Researcher: A phenylalanine, beside a methionine on one helix, marks the site on our target, a bacterial DUF86 domain-containing protein.

The target sequence is: MLPSLKNDLMYLLNILECIEKIILYSADCAGAEDFFEKNEQMNFNATLNLLTNIGENVGKISKELKQIYSDVDWSLIKSFRNRVVHDYINIDTFMVFDIITNDLKMLRGTIMNIVGIELDKGSFDTEEYEVAKKSFYYRHIKFN

The starting minibinder, 78 residues long, is: MSPVDRLIEILERVPDTPFVRRLLARLRRLRARSSSGSPSNEVLLAFAFALQLSGGSPEGKDGLSDDVIERLRAIARE

Structure prediction before any mutation:
């Protein structure tokens, strides 16, 4: 009955990389319309994909980790991915901008806290974490 | 009544804390800019509430009982 928490580290880091990229892509935007139009909508469309990837990685996190951190509503975070895939033509650009500018830093803090706690407990492999810190794939994560 | 209107109604009846003020301001802004009844807007609202209610900030829940928090979460998941 032991969960494979080793894979959970990777999923949490994937979420963190997505968050940092969204913050980067939305930097220096005056508002939702400015962000929507930036780079011929490339930044907006990349951000939608990154938000979907956050939901997909949440879906892969073990039930055991989700039970430990049950104050996070994992199912609501995952549901965004399902709606974007089926109904993105109706996505409110102002609402997207509000979420990415006001909410992602809190999620980042929550995910970083989980990673730190599970490393301290020995549930996550410290050597794997140190390798990840040098990876080009996680280059945007602000490691401690 | 839309889920956003129901959330606002509940939050207007609880103690006035910095957390509640921030949530109300956000919900009112989203209501003013959103078409009610859109599935994508409902998903984004649920996502925003998951991020806020999941918080790493202890002050984020001051003035809300556990029962009220569960009601807000249920509405946000609809």
């Amino acid at each position: 009955m032991l969960p494979s928490l080793k894979n959970d580290l990777m999923y949490l880091l994937n979420i963190l990389e997505c968050i940092e990229k969204i913050i980067l892509y939305s930097a220096d935007c005056a508002g939702a319309e400015d962000f929507f139009e930036k780079n011929e909508q490339m930044n907006f469309n990349a951000t939608l994909n990154l938000l979907t990837n956050i939901g997909e990685n949440v879906g892969k996190i073990s039930k055991e980790l989700k039970q430990i951190y049950s104050d996070v509503d994992w199912s609501l975070i995952k549901s965004f991915r399902n709606r974007v895939v089926h109904d993105y033509i109706n996505i409110d650009t102002f609402m997207v901008f509000d979420i990415i500018t006001n909410d992602l830093k809190m999620l980042r803090g929550t995910i970083m806290n989980i990673v730190g706690i599970e490393l301290d407990k020995g549930s996550f492999d410290t050597e794997e974490y140190e390798v990840a810190k040098k990876s080009f794939y996680y280059r945007h994560i602000k490691f401690n | 009544m839309s889920p956003v209107d129901r959330l606002i109604e509940i939050l207007e009846r609880v103690p006035d804390t910095p957390f509640v003020r921030r949530l109300l301001a956000r919900l009112r802004r989203l209501r003013a800019r959103s078409s009610s009844g859109s599935p994508s807007n409902e998903v984004l609202l649920a996502f925003a509430f998951a991020l806020q209610l999941s918080g790493g900030s202890p002050e984020g829940k001051d003035g809300l009982s556990d029962d009220v928090i569960e009601r807000l979460r249920a509405i946000a998941r609809e």

Modeller: The structures are computer models, and every effect on binding is predicted from them rather than measured. Substitutions are always in the binder, and the residues they touch are the target's.

Researcher: A48M changes helix 3. The starting design has no reliable pose, so Ala48 has no contacts to describe. Is this a gain or a loss for binding?

Modeller: A predicted gain, making it the reference, our best design so far. Met48 rests against target Ile99, and its longer nonpolar side chain probably helps seat the helix.

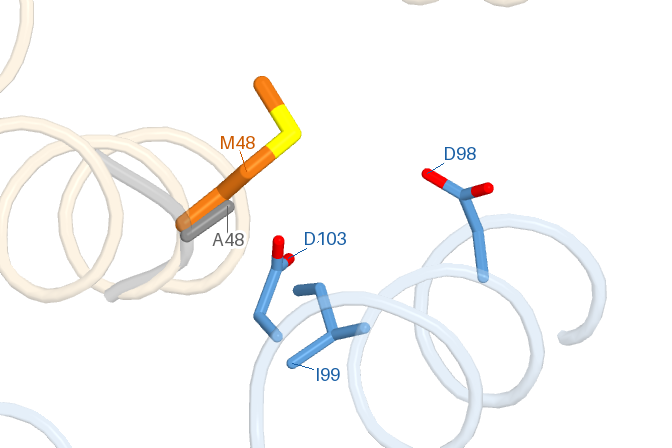
A48M near Asp98, Ile99 and Asp103, with the old side chain gray, the new one orange and target residues blue. Only one of the repeated predictions is pictured each time, with dashes for its possible hydrogen bonds; the text counts only contacts that most of the models share.

Researcher: L30Y replaces a helix 2 leucine lying against Phe94 and Met95. Is it worse than the reference?

Modeller: No, it is predicted to be far better and becomes the reference. Tyr30 keeps those contacts and hydrogen-bonds to Asp98, while binder Arg29 reaches Phe94. Tyrosine seems suited to a greasy patch with an acidic edge.

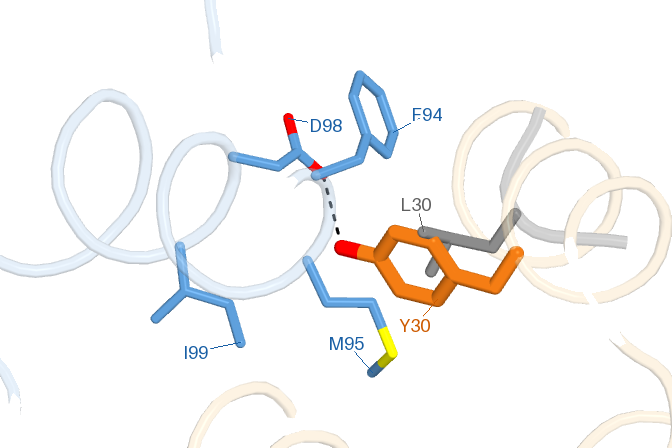
L30Y with target Phe94, Met95 and Asp98.

Researcher: Next come R29Q, L44V, A50E and R77K. Arg29 touches Phe94, while Leu44 nestles among Phe80, Ile91, Met95, Val96 and Ile99. Ala50 meets Leu76 and Ile77, and Arg77 forms a salt bridge with Asp73. Should we consider this a downgrade?

Modeller: Yes, a large predicted downgrade, with no dependable pose. Shortening Leu44 or putting charge against nonpolar residues could be responsible, but neither is isolated.

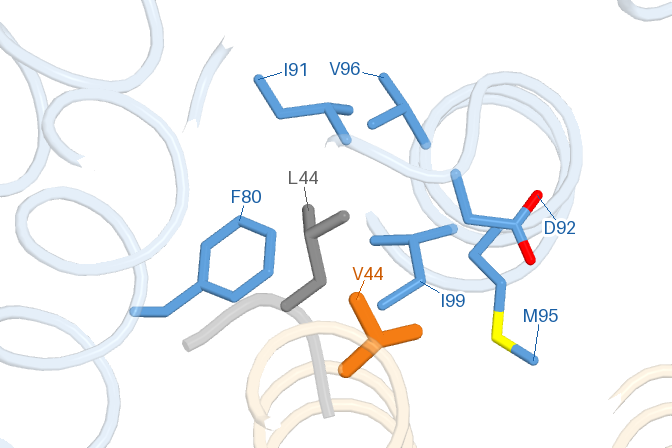
L44V with target Phe80, Ile91, Met95, Val96 and Ile99.

Researcher: If I introduce L44A at that same hydrophobic cluster, plus R73N where helix 4 forms a salt bridge with target Asp73, does binding go down?

Modeller: Yes, predicted binding drops sharply. Ala44 retains only Met95, and Asn73 merely grazes the target. Lost packing and lost charge pairing may both contribute.

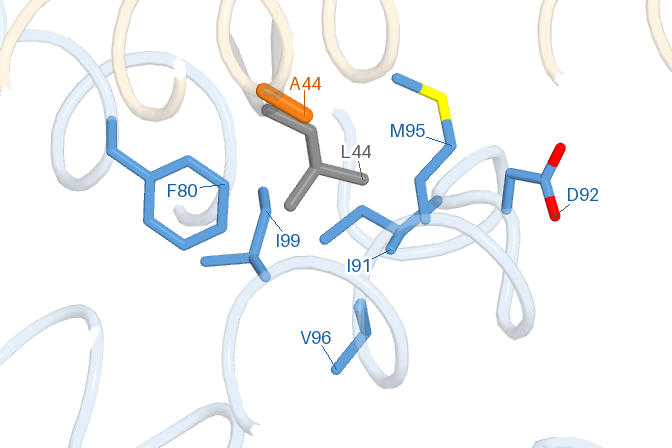
L44A with target Phe80, Ile91, Met95, Val96 and Ile99.

Researcher: P39I replaces a helix 3 proline that just brushes Asp87. Gain or loss, in your view?

Modeller: A predicted loss. Ile39 lies against Arg83 and Asp87, while binder Gln52 leaves Met106. Those charged neighbours may be poor company for a hydrophobic side chain.

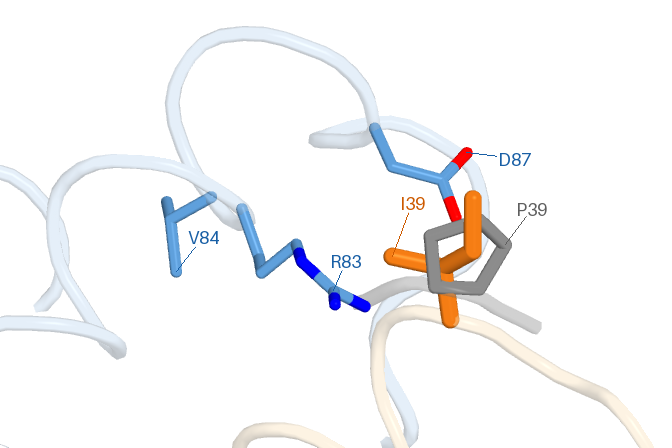
P39I with target Arg83, Val84 and Asp87.

Researcher: Take R33T, F47Y and G56P. Arg33 pairs with Asp92 and touches Phe94; Phe47 sits among target Leu51, Ile77, Ile99 and Leu104; Gly56 skims Met106. Is this variant worse?

Modeller: Yes, far worse in the prediction, and it cannot be placed reliably. A buried hydroxyl, a missing salt bridge or a stiffened loop might each explain that.

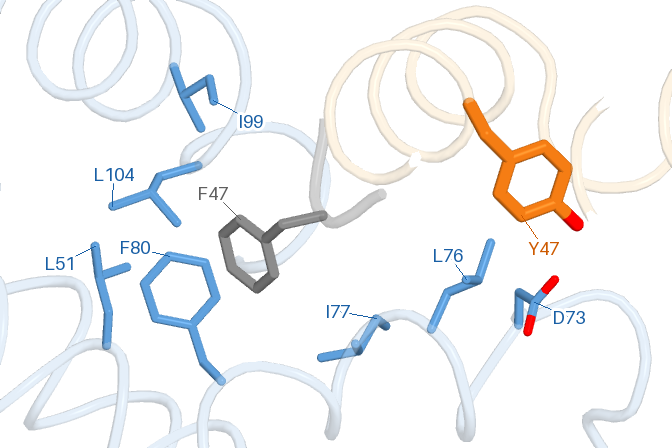
F47Y, laid onto the earlier design's pose, with target Leu51, Ile77, Ile99 and Leu104.

Researcher: S40E changes a helix 3 serine that touches Ile91 and hydrogen-bonds to the Asp87 backbone. Is that a downgrade?

Modeller: No, essentially a lateral move in predicted binding, so the reference stays. Glu40 keeps Ile91 but brings its negative charge near Asp87. A new backbone hydrogen bond between binder Gly55 and Asp71 may compensate.

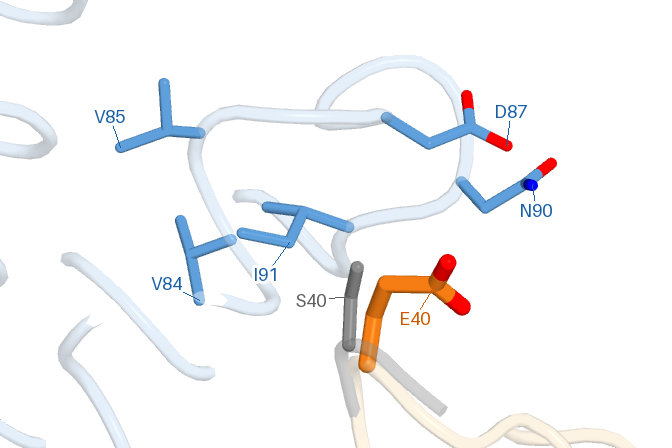
S40E with target Asp87, Asn90 and Ile91.

Researcher: Suppose I introduce E9A, Y30F, V43I and G55H. Glu9 has no steady partner, Tyr30 bonds to Asp98, Val43 touches Ser79 and Phe80, and Gly55 grazes Asp71 and Thr110. Does binding go down?

Modeller: Yes, it is expected to drop. His55 bonds to Asp71 and Ile43 meets Phe80 and Arg83, but Phe30 loses the Asp98 hydrogen bond and the Phe94 contact. The missing hydroxyl is a plausible cause, though not isolated.

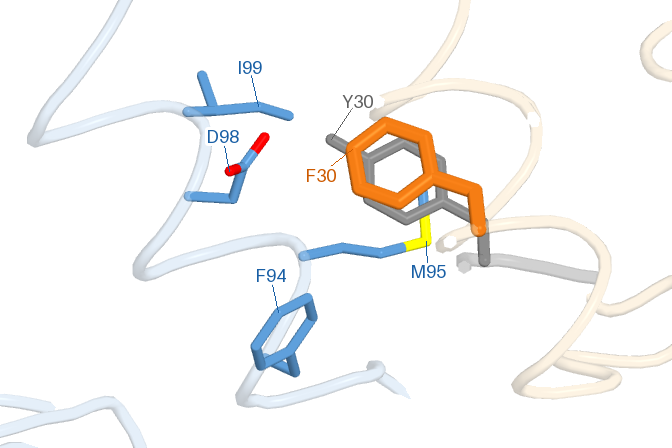
Y30F with target Phe94, Met95 and Asp98.

Researcher: This round combines R26N, L44T, A76L and R77F. Arg26 pairs with Asp98 and Asp103, Leu44 fills its cluster, Ala76 brushes Leu76, and Arg77 pairs with Asp73. A gain or a loss?

Modeller: A large predicted loss, leaving no trustworthy pose. Removing positive charges opposite aspartates probably hurts, as may a small polar threonine in the cluster.

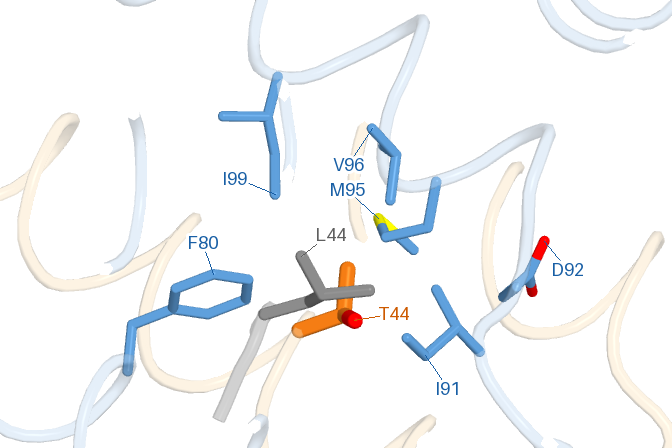
L44T with target Phe80, Ile91, Met95, Val96 and Ile99.

Researcher: L51V shortens the binder's Leu51, which contacts Ile77, Asp103, Leu104 and Leu107 from helix 3. Is it worse?

Modeller: No, it is predicted to be equivalent, and the reference keeps leucine. Val51 touches Asp103 and Met106, while binder Phe47 picks up Leu107, perhaps covering for the shorter side chain.

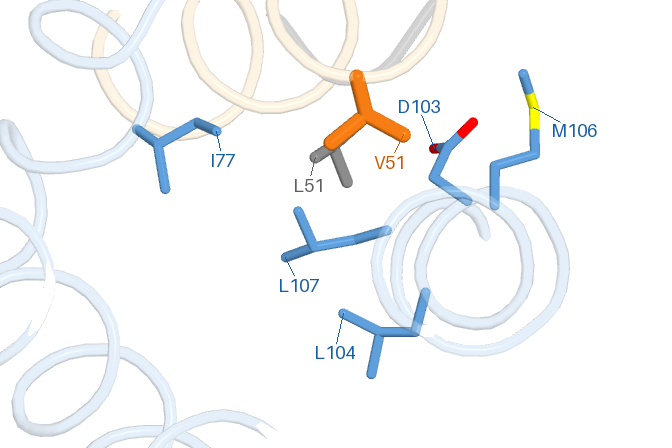
L51V with target Asp103, Leu104, Met106 and Leu107.

Researcher: Y30M, F47K and M48I replace the tyrosine bonded to Asp98, the phenylalanine among aliphatic side chains and the methionine on Ile99. Should that count as a downgrade?

Modeller: Yes, a severe one by prediction, with no settled pose. Burying lysine's charge is my main suspicion, although the other substitutions may contribute.

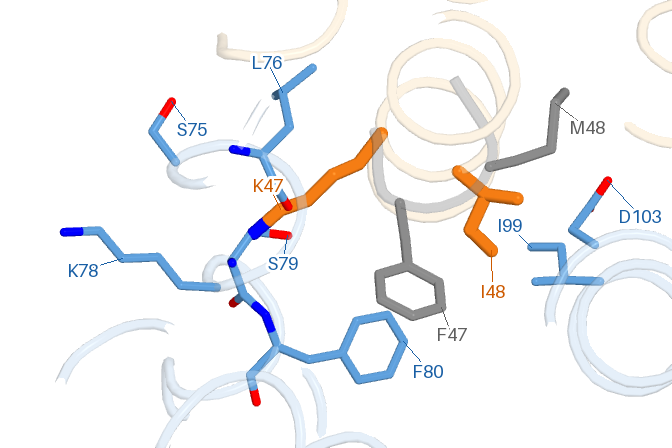
F47K and M48I, laid onto the earlier design's pose, with target Leu76, Phe80, Ile99 and Asp103.

Researcher: So if I introduce just Y30F and F47Y, at the Asp98 edge and in that aliphatic pocket, does binding go down?

Modeller: Yes, computed binding falls steeply. Phe30 keeps only Met95, and Tyr47 gains Phe80 but loses Leu104. The earlier Y30F variant suffered less, which suggests that a hydroxyl fits this pocket poorly, though the accompanying substitutions differ.

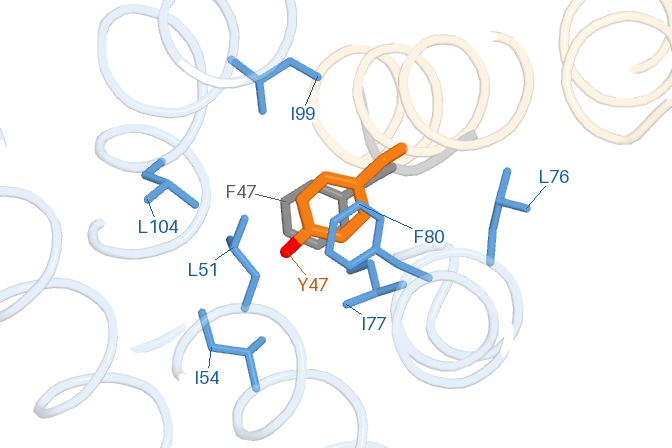
F47Y with target Leu51, Ile77, Phe80, Ile99 and Leu104.

Researcher: Consider R33H, V43A and D62E. Loop residue Arg33 contacts Asp92 and Phe94, Val43 meets Ser79 and Phe80, and Asp62 has no lasting contact. Would you call it a gain or a loss?

Modeller: A predicted gain, and the new reference. His33 keeps Phe94 without the salt bridge, Ala43 meets Phe80 and Arg83, and binder Arg29 and Glu42 pair with Asp98 and Arg83 respectively. Alanine might let helix 3 settle closer, but the credit cannot be divided.

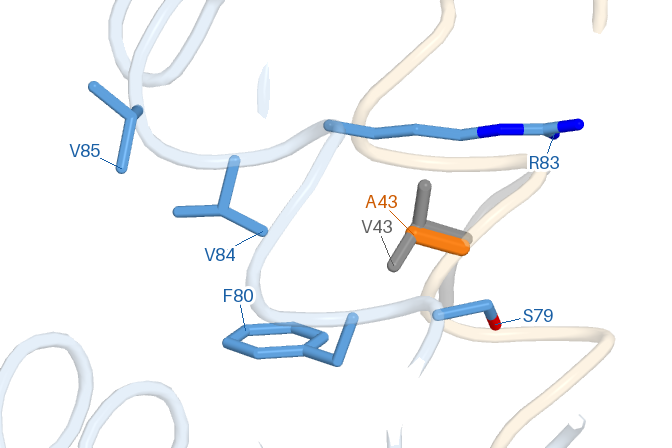
V43A with target Ser79, Phe80 and Arg83.

Researcher: Now S34V, A43G, A50Q and S57D. Ser34 grazes Asp92, Ala43 touches Phe80 and Arg83, Ala50 touches Leu76 and Ile77, and Ser57 has no regular partner. Is this worse than the reference?

Modeller: Yes, it is predicted to be much worse, with no convincing pose. Glycine may loosen helix 3, and glutamine may crowd a snug nonpolar contact.

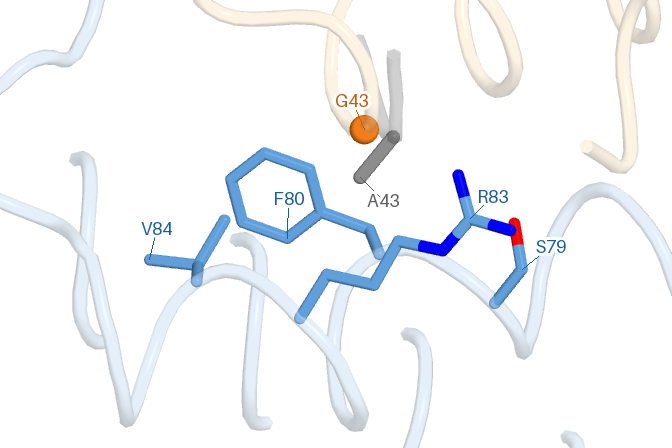
A43G, laid onto the earlier design's pose, with target Ser79, Phe80 and Arg83.

Researcher: R26S and L51N replace the helix 2 arginine bridging Asp98 and Asp103, and the leucine against Ile77, Asp103 and Leu107. Is it a downgrade?

Modeller: Yes, a large computed downgrade, and the pose becomes uncertain. Since valine is tolerated at binder position 51, I suspect asparagine's polarity, the lost salt bridges, or both.

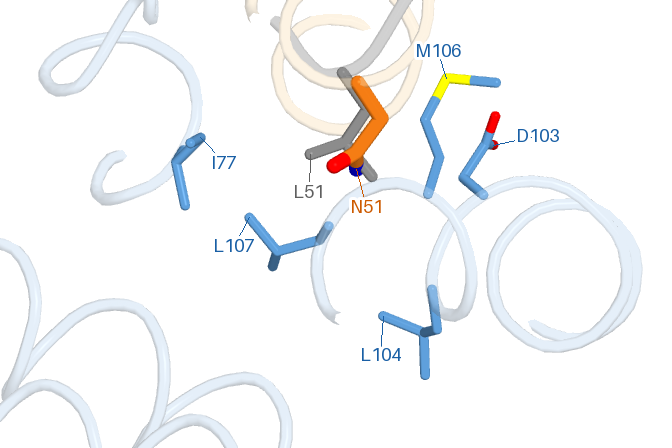
L51N with target Ile77, Asp103 and Leu107.

Researcher: With P3M and E78Q, does binding go down? Pro3 in helix 1 has no steady contact, and the backbone of Glu78 hydrogen-bonds to Arg83.

Modeller: No, predicted binding goes up, and this becomes the reference. Met3 only brushes Arg83, Gln78 keeps the backbone bond, and binder Arg29 and Glu42 lose their salt bridges. The contacts do not explain the improvement.

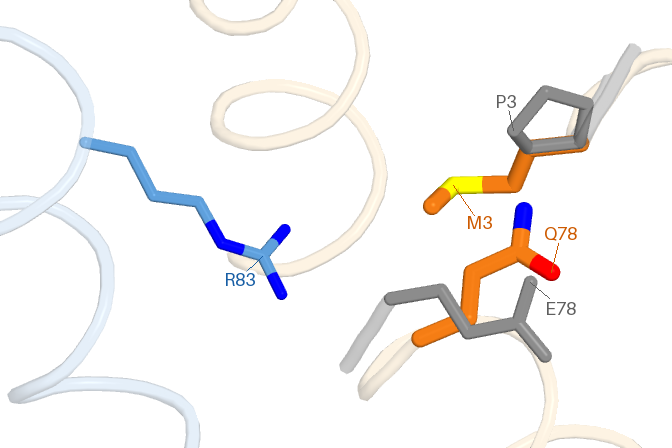
E78Q and P3M with target Arg83.

Researcher: Take E9A, S34P, S36V and S40E. Glu9 and Ser36 lack steady partners, Ser34 hydrogen-bonds to Asp92, and Ser40 bonds to Asp87 and touches Ile91. Gain or loss?

Modeller: A predicted gain, so these are carried forward. Glu40 lies against Asn90 and Ile91, Val36 skims Met95, and binder Ser54 reaches Val72, while Ala9 and Pro34 make no stable contact. Proline might steady the loop, but with hydrogen bonds lost, the cause is unclear.

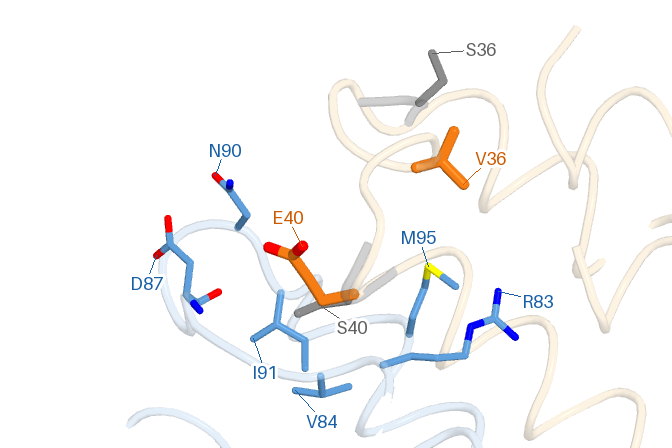
S40E and S36V with target Asp87, Asn90, Ile91 and Met95.

Researcher: Which design is best overall?

Modeller: That one. It has a confidently modelled interface and is predicted to bind far better than the start. It carries P3M, E9A, L30Y, R33H, S34P, S36V, S40E, V43A, A48M, D62E and E78Q.

Its sequence is: MSMVDRLIAILERVPDTPFVRRLLARLRRYRAHPSVGSPENEALLAFMFALQLSGGSPEGKEGLSDDVIERLRAIARQ

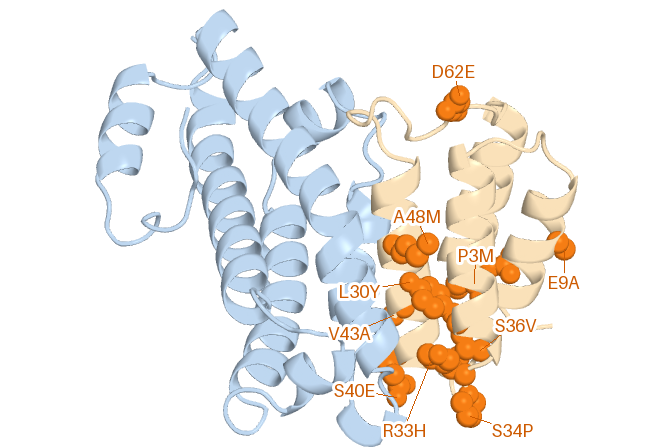
The final complex, with the target pale blue, the binder pale orange and side chains that differ from the start as orange spheres.

Researcher: What does this target want from a binder?

Modeller: The predictions favor a nonpolar face on helix 3: Leu44, Phe47 and Met48 around target Ile99, small alanines at 43 and 50, and leucine or valine at 51. On helix 2 they favor Tyr30, which covers Phe94 and Met95 while bonding to Asp98. Around that core, binder Arg26 pairs with Asp98 and Asp103, and binder Arg73 and Arg77 pair with target Asp73.

Only the gains from Met48 and Tyr30 are isolated, so advice from combined substitutions is less certain. Those rounds argue against shrinking Leu44, adding polarity or charge at binder positions 47, 50 and 51, removing the Tyr30 hydroxyl, and giving up the arginines at 26, 73 and 77.